# Substitutions in an antibody Fv against the monooxygenase ycnE

The target was the monooxygenase ycnE from Rothia. The site combined a helical face, partly polar and partly hydrophobic, with a neighbouring strand and the loop leading into it.

Target sequence: MIGVYAGVSVKPEHVEEFLASTPALVEASRKDAGNISYDFGPATGVPPAGEPRVFAFIERWESQQALEAHMATEHFGTAVKTWEPLLAAELDVRIFEM

Starting Fv: VH: QVQLQESGPGLVKPSETLSLTCTVSGFIVSDDSWHWVRQAPGKGLEWLGVIDDKGNTYYNTPFTSRLTISVDTSKNQFSLKLSSVTAADTAVYYCARQLVLALDHWGQGTLVTVSS VL: EIVLTQSPDFQSVTPKEKVTITCRASQSVIFLLHWYQQKPDQSPKLLIKHAKNLDSGIPSRFSGSGSGTDFTLTINSLEAEDAATYYCQQLSGGVVTFGQGTKLEIK

All structures and outcomes were computed, so each change in binding is a prediction and not a measurement. Numbering runs sequentially along each chain. Antibody residues carry HC (heavy chain) or LC (light chain), and numbered residues without a prefix belong to the target.

In the starting model, the HC loops gathered around the target's polar Q64, Q65 and E68. LC CDR1 covered the hydrophobic M71, F76 and V80, while LC CDR2 followed the stretch from L91 to V93.

## HC Q to E at position 98

With Q changed to E at HC position 98, in CDR3, the variant was predicted to bind much more weakly than the starting Fv. The glutamine had hydrogen-bonded to E68 and, through a backbone bond, to Q64. No reliable complex emerged, but a carboxylate beside the acidic E68 probably replaced a hydrogen bond with repulsion. The starting Fv remained the parent sequence.

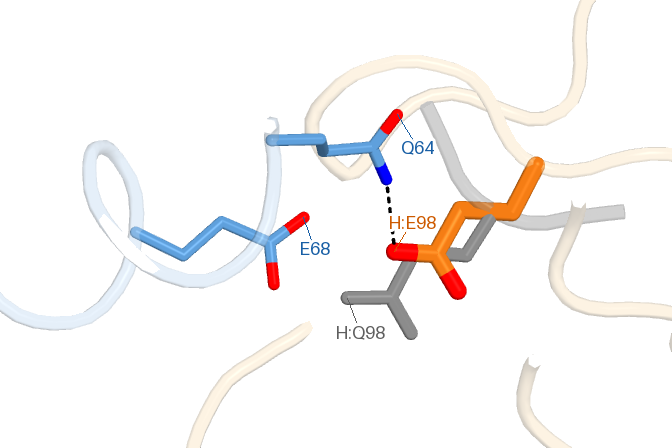
HC Q to E at position 98 is shown with the old side chain in gray, the new one in orange, and target Q64 and E68 in blue. Throughout, dashed lines are the polar contacts of just the one model drawn; the text counts only contacts that most of the models share.

## HC L to T at position 99, LC N to A at position 53

This variant paired L to T at HC position 99 with N to A at LC position 53, and was predicted to bind far more weakly than the parent sequence. HC L99 had only grazed Q64, E68 and E97, while LC N53 had hydrogen-bonded to the V93 backbone. An alanine side chain cannot make that bond, but without a trustworthy pose neither substitution could be singled out.

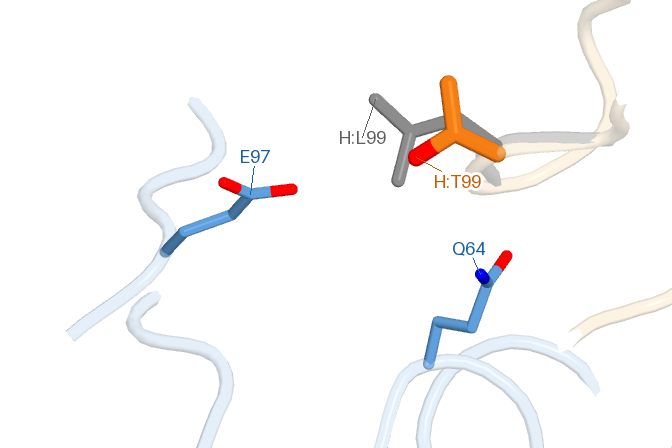
HC L to T at position 99 is overlaid on the parent pose beside target Q64 and E97.

## HC A to E at position 102, LC I to L at position 30

Combining A to E at HC position 102 with I to L at LC position 30 gave a variant predicted to bind much more weakly. HC A102 had made no lasting target contact, and LC I30 had rested on F76 and V80. The variant could not be placed reliably. Extra negative charge in HC CDR3 may have suited this acidic site poorly, though the contacts did not settle the cause.

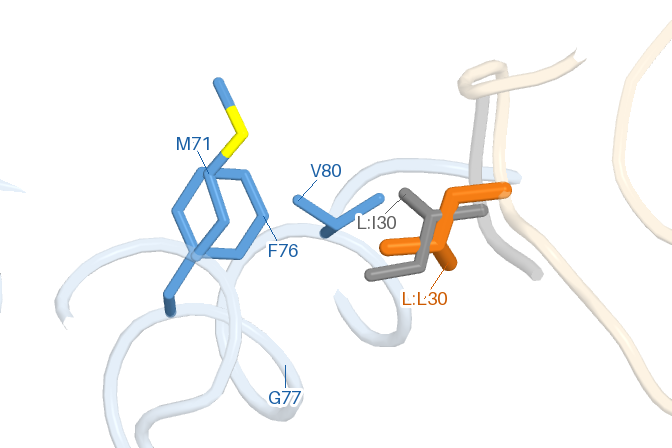
LC I to L at position 30 appears with target M71, F76, G77 and V80.

## LC K to N at position 52

After a substitution of K to N at LC position 52, in CDR2, the Fv was predicted to bind more tightly. Lysine had hydrogen-bonded to the L91 backbone and lain against D92. Asparagine gave up the D92 contact, kept the backbone bond and added a hydrogen bond to E90, suggesting that its short amide fitted this loop better. Elsewhere, HC L101 picked up M71, while LC F31 exchanged M71 for V80. This variant became the parent sequence.

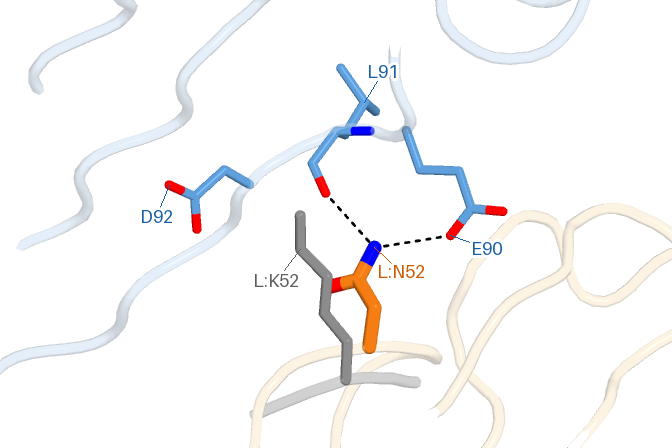
LC K to N at position 52 is drawn beside target E90, L91 and D92.

## HC D to T at position 32, LC I to F at position 30

The variant carrying D to T at HC position 32 and I to F at LC position 30 was predicted to bind far more weakly. Threonine preserved the hydrogen bond to Q64. The phenylalanine lay on G77 and V80 instead of F76 and V80, and its neighbour LC F31 lost V80. The rigid ring may have fitted this patch poorly, although a cost from removing the aspartate could not be excluded.

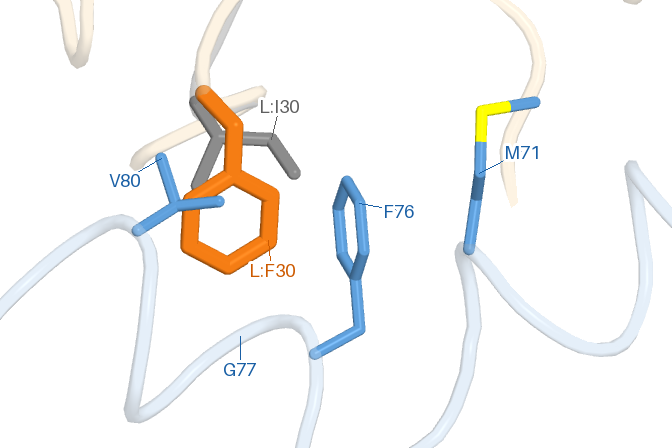
LC I to F at position 30 is shown with target M71, F76, G77 and V80.

## LC I to G at position 30

With only I to G at LC position 30, the Fv was predicted to bind more weakly. Isoleucine had covered F76 and V80, whereas glycine scarcely reached V80. The loss suggested that hydrophobic packing from this CDR1 position was worth keeping.

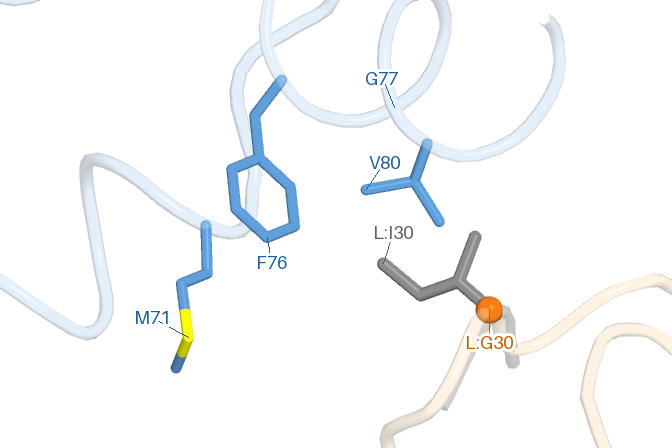
LC I to G at position 30 appears near target M71, F76, G77 and V80.

## HC D to K at position 53, HC R to I at position 97

Two HC substitutions, D to K at position 53 and R to I at position 97, produced a variant predicted to bind much more weakly. HC D53, in CDR2, had sat against Q65, and HC R97, in CDR3, had formed a salt bridge with the target's E97. Isoleucine cannot supply that charge pair, but the pose was uncertain and the charge reversal in CDR2 could also have contributed.

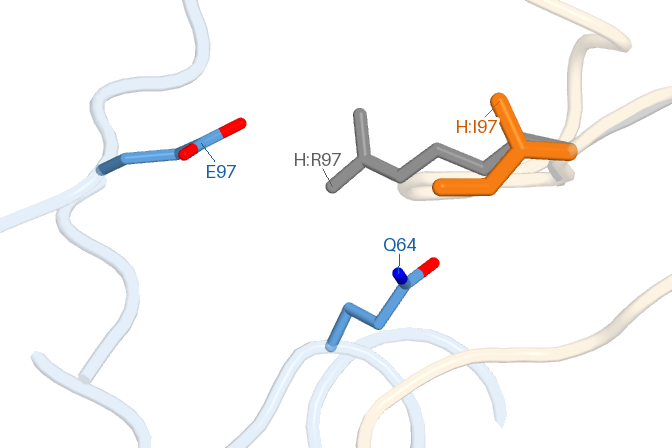
HC R to I at position 97 is laid onto the parent pose with target Q64 and E97.

## HC V to I at position 100, LC N to S at position 52

When V to I at HC position 100 accompanied N to S at LC position 52, the Fv was predicted to bind more weakly. Isoleucine kept the backbone hydrogen bonds to Q64 and E68 and the packing on L67 and I95, but leaned on Q64 instead of M71. HC Q98 also lost its backbone bond to Q64. The shorter serine made neither of the asparagine's bonds to E90 and L91, so both substitutions were plausible causes.

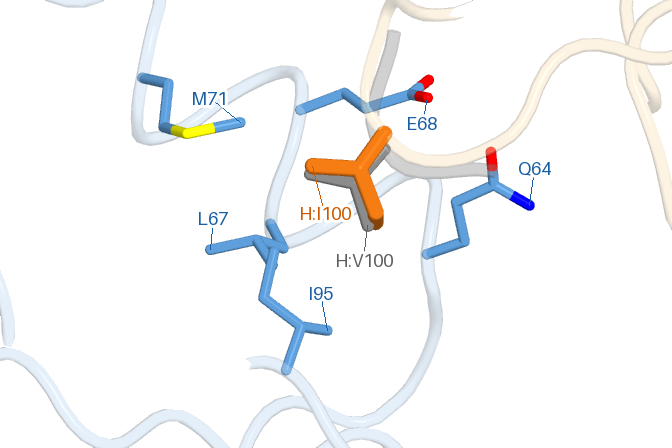
HC V to I at position 100 is drawn among target Q64, L67, E68, M71 and I95.

## HC D to R at position 53, HC V to A at position 100

A variant with D to R at HC position 53 and V to A at HC position 100 was predicted to bind far more weakly, and yielded no dependable pose. Alanine probably could not fill the valine's space against L67, M71 and I95. Arginine also put a long, positive side chain where a short acid had met Q65, and the two effects could not be separated.

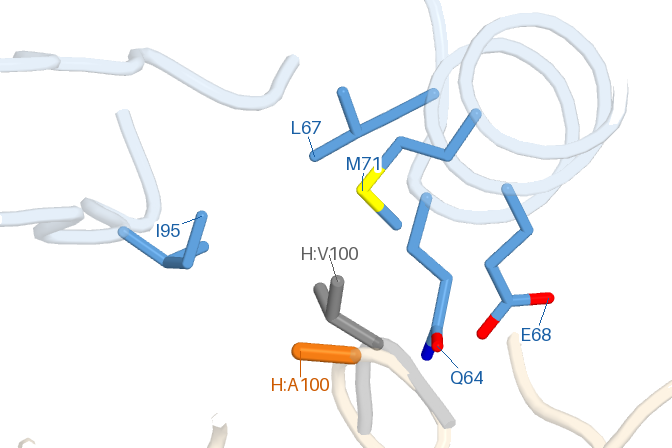
HC V to A at position 100 is superimposed on the parent pose with target Q64, L67, E68, M71 and I95.

## HC D to S at position 32, HC S to M at position 33

Changing D to S at position 32 and S to M at position 33, both in HC CDR1, left the Fv predicted to bind much more weakly. HC D32 had hydrogen-bonded to Q64, and HC S33 had just brushed Q65. A lost bond or crowding by methionine was conceivable, but the modelled complex was too uncertain to show either.

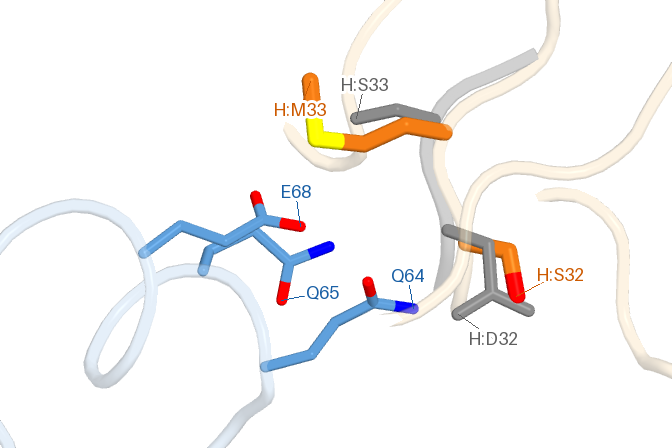
HC D to S at position 32 and S to M at position 33 are overlaid on the parent pose near target Q64, Q65 and E68.

## HC R to S at position 97, LC N to L at position 52

This variant joined R to S at HC position 97 to N to L at LC position 52 and was predicted to bind far more weakly. No convincing pose was found. Serine could not reproduce the salt bridge to E97, nor could a leucine side chain hydrogen-bond to E90 or L91, so both chains probably lost polar contacts.

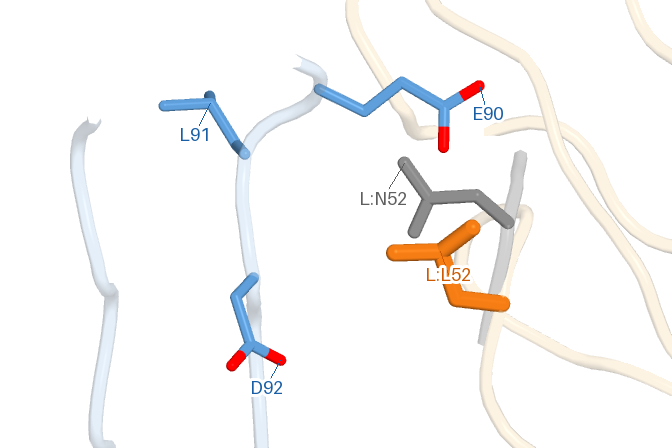
LC N to L at position 52 is shown beside target E90, L91 and D92.

## HC I to T at position 28, HC L to F at position 99

With I to T at HC position 28 and L to F at HC position 99, the variant was predicted to bind more tightly. Where leucine had made only glancing contact, phenylalanine packed against I2, Q64, I95 and E97, spanning helix and strand residues. HC position 28 made no persistent contact before or after. The larger ring was therefore the likelier explanation, though it was never tested alone. Both substitutions entered the parent sequence.

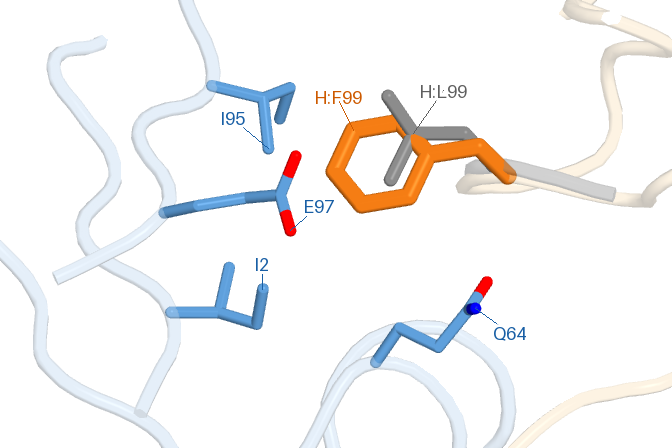
HC L to F at position 99 appears with target I2, Q64, I95 and E97.

## LC H to L at position 50, LC N to R at position 52

The variant with H to L at position 50 and N to R at position 52, both in LC CDR2, was predicted to bind about as tightly as the parent sequence. Leucine rested on I95 as histidine had. Arginine formed a salt bridge with E90 and hydrogen-bonded to the backbone of E90 and L91, while HC V100 lost L67. Arginine seemed another way to hold the same loop, but the pair brought no net gain and was not carried forward.

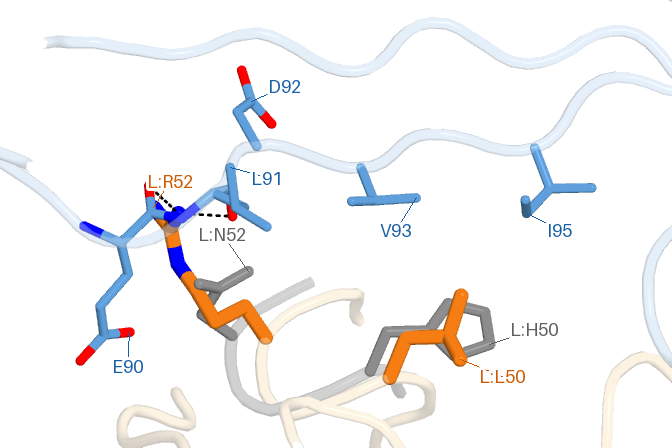
LC H to L at position 50 and N to R at position 52 are drawn with target E90, L91, D92, V93 and I95.

## HC L to K at position 101, LC F to Y at position 31

Substituting L to K at HC position 101 and F to Y at LC position 31 gave an Fv predicted to bind more weakly. Lysine retained the backbone bond and packing with E68, but lost M71 and formed no salt bridge. Tyrosine kept the ring's contacts and added M71. HC V100 also gained M71, while LC I30 lost a contact with K81. These shifts offered no clear explanation, though burying more polar groups may have been costly.

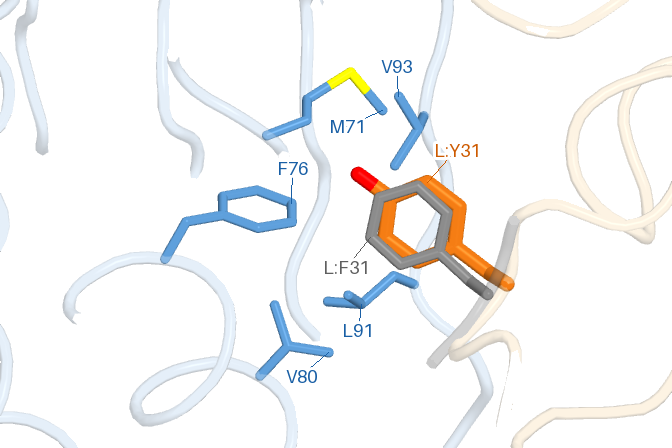
LC F to Y at position 31 is shown among target M71, F76, V80, L91 and V93.

## LC I to M at position 30, LC N to Q at position 53

Two LC substitutions, I to M at position 30 and N to Q at position 53, made a variant predicted to bind more tightly. Methionine kept F76 and V80 while releasing K81, and LC F31 traded V80 for M71. Glutamine replaced the bond to the V93 backbone with a hydrogen bond to D92 and packing on V93. The flexible hydrophobic chain, the longer amide or both may have helped. The pair was carried into the parent sequence.

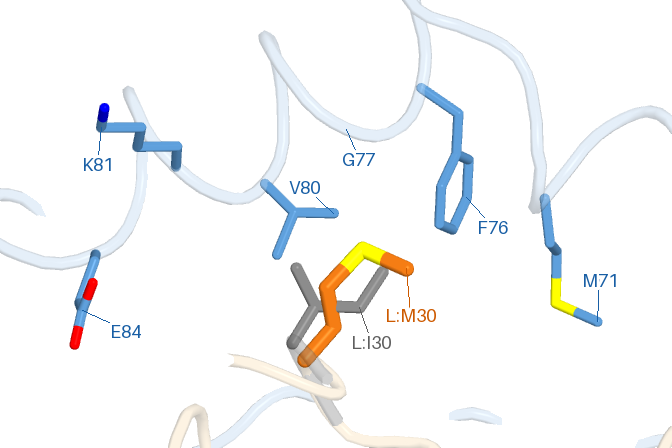
LC I to M at position 30 appears with target M71, F76, G77, V80, K81 and E84.

## HC F to S at position 99, HC V to Y at position 100

After F to S at position 99 and V to Y at position 100 in HC CDR3, the Fv was predicted to bind much more weakly. Serine lost the phenylalanine's packing. Tyrosine took over I2 and I95, but the backbone bond to Q64 disappeared. HC D32 also lost its bond to Q64, and LC F31 and LC L32 lost M71. Moving the ring along by one residue apparently unsettled both chains, and new LC CDR1 contacts with G77, K81 and E84 did not compensate.

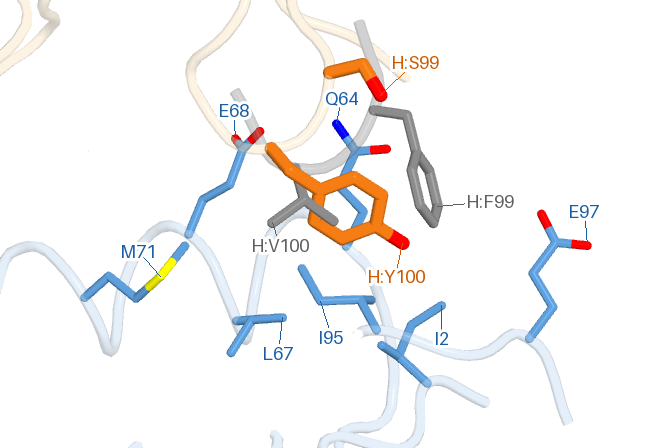
HC F to S at position 99 and V to Y at position 100 are shown with target I2, Q64, L67, E68, M71, I95 and E97.

## HC K to T at position 54, LC M to P at position 30

A variant combining K to T at HC position 54 with M to P at LC position 30 was predicted to bind far more weakly. Neither residue at HC position 54 steadily touched the target. Proline kept V80 but lost F76, and LC Q53 no longer lay against V93. Proline's short reach and constrained backbone were plausible causes, although the pairing left this unproven.

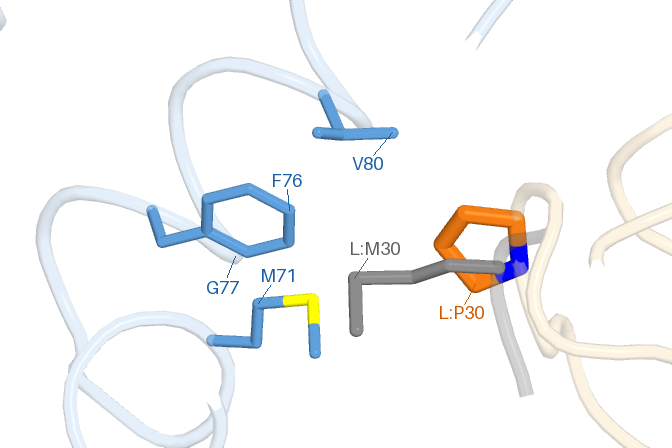
LC M to P at position 30 is drawn near target M71, F76, G77 and V80.

## The resulting Fv and what the predictions favored

The best design carried I to T at position 28 and L to F at position 99 in the HC. Its LC carried I to M at position 30, K to N at position 52 and N to Q at position 53. It was predicted to bind much more tightly than the starting Fv, with a confidently modelled interface.

Final Fv: VH: QVQLQESGPGLVKPSETLSLTCTVSGFTVSDDSWHWVRQAPGKGLEWLGVIDDKGNTYYNTPFTSRLTISVDTSKNQFSLKLSSVTAADTAVYYCARQFVLALDHWGQGTLVTVSS VL: EIVLTQSPDFQSVTPKEKVTITCRASQSVMFLLHWYQQKPDQSPKLLIKHANQLDSGIPSRFSGSGSGTDFTLTINSLEAEDAATYYCQQLSGGVVTFGQGTKLEIK

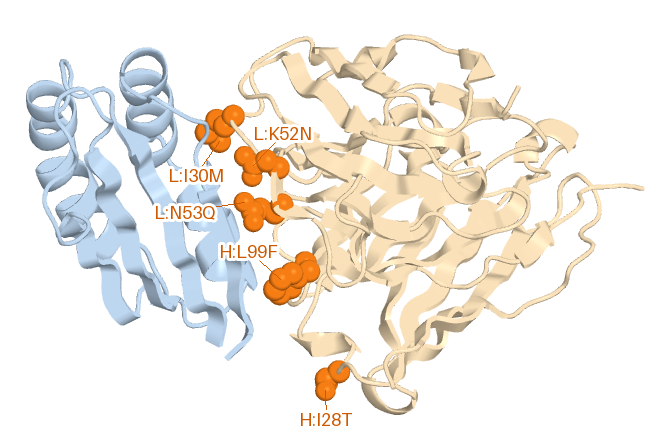
The whole final complex shows the target in pale blue, the Fv in pale orange, and side chains that differ from the start as orange spheres.

On the polar helix, the predictions favored keeping the hydrogen bonds to Q64, Q65 and E68, made by HC D32, HC Q98 and backbone contacts at HC positions 31, 98, 100 and 101. The preferred CDR3 had a neutral amide at HC position 98, an aromatic ring at 99, a compact valine at 100 and a hydrophobic leucine at 101.

Over M71, F76 and V80, they favored an aliphatic side chain at LC position 30 that reached both F76 and V80, beside LC F31 and LC L32. Along E90 to V93, they favored a polar residue at LC position 52 that engaged both E90 and the L91 backbone, with glutamine at LC position 53 in the best combination.

The clearest things to avoid, each tested alone, were glutamate at HC position 98 and glycine at LC position 30. Paired variants argued more tentatively against phenylalanine or proline at LC position 30, small polar residues at HC position 99, resizing HC V100 and positive charge at HC position 53. Both variants replacing HC R97 were also predicted to bind far more weakly, although its salt bridge was not among the final model's contacts.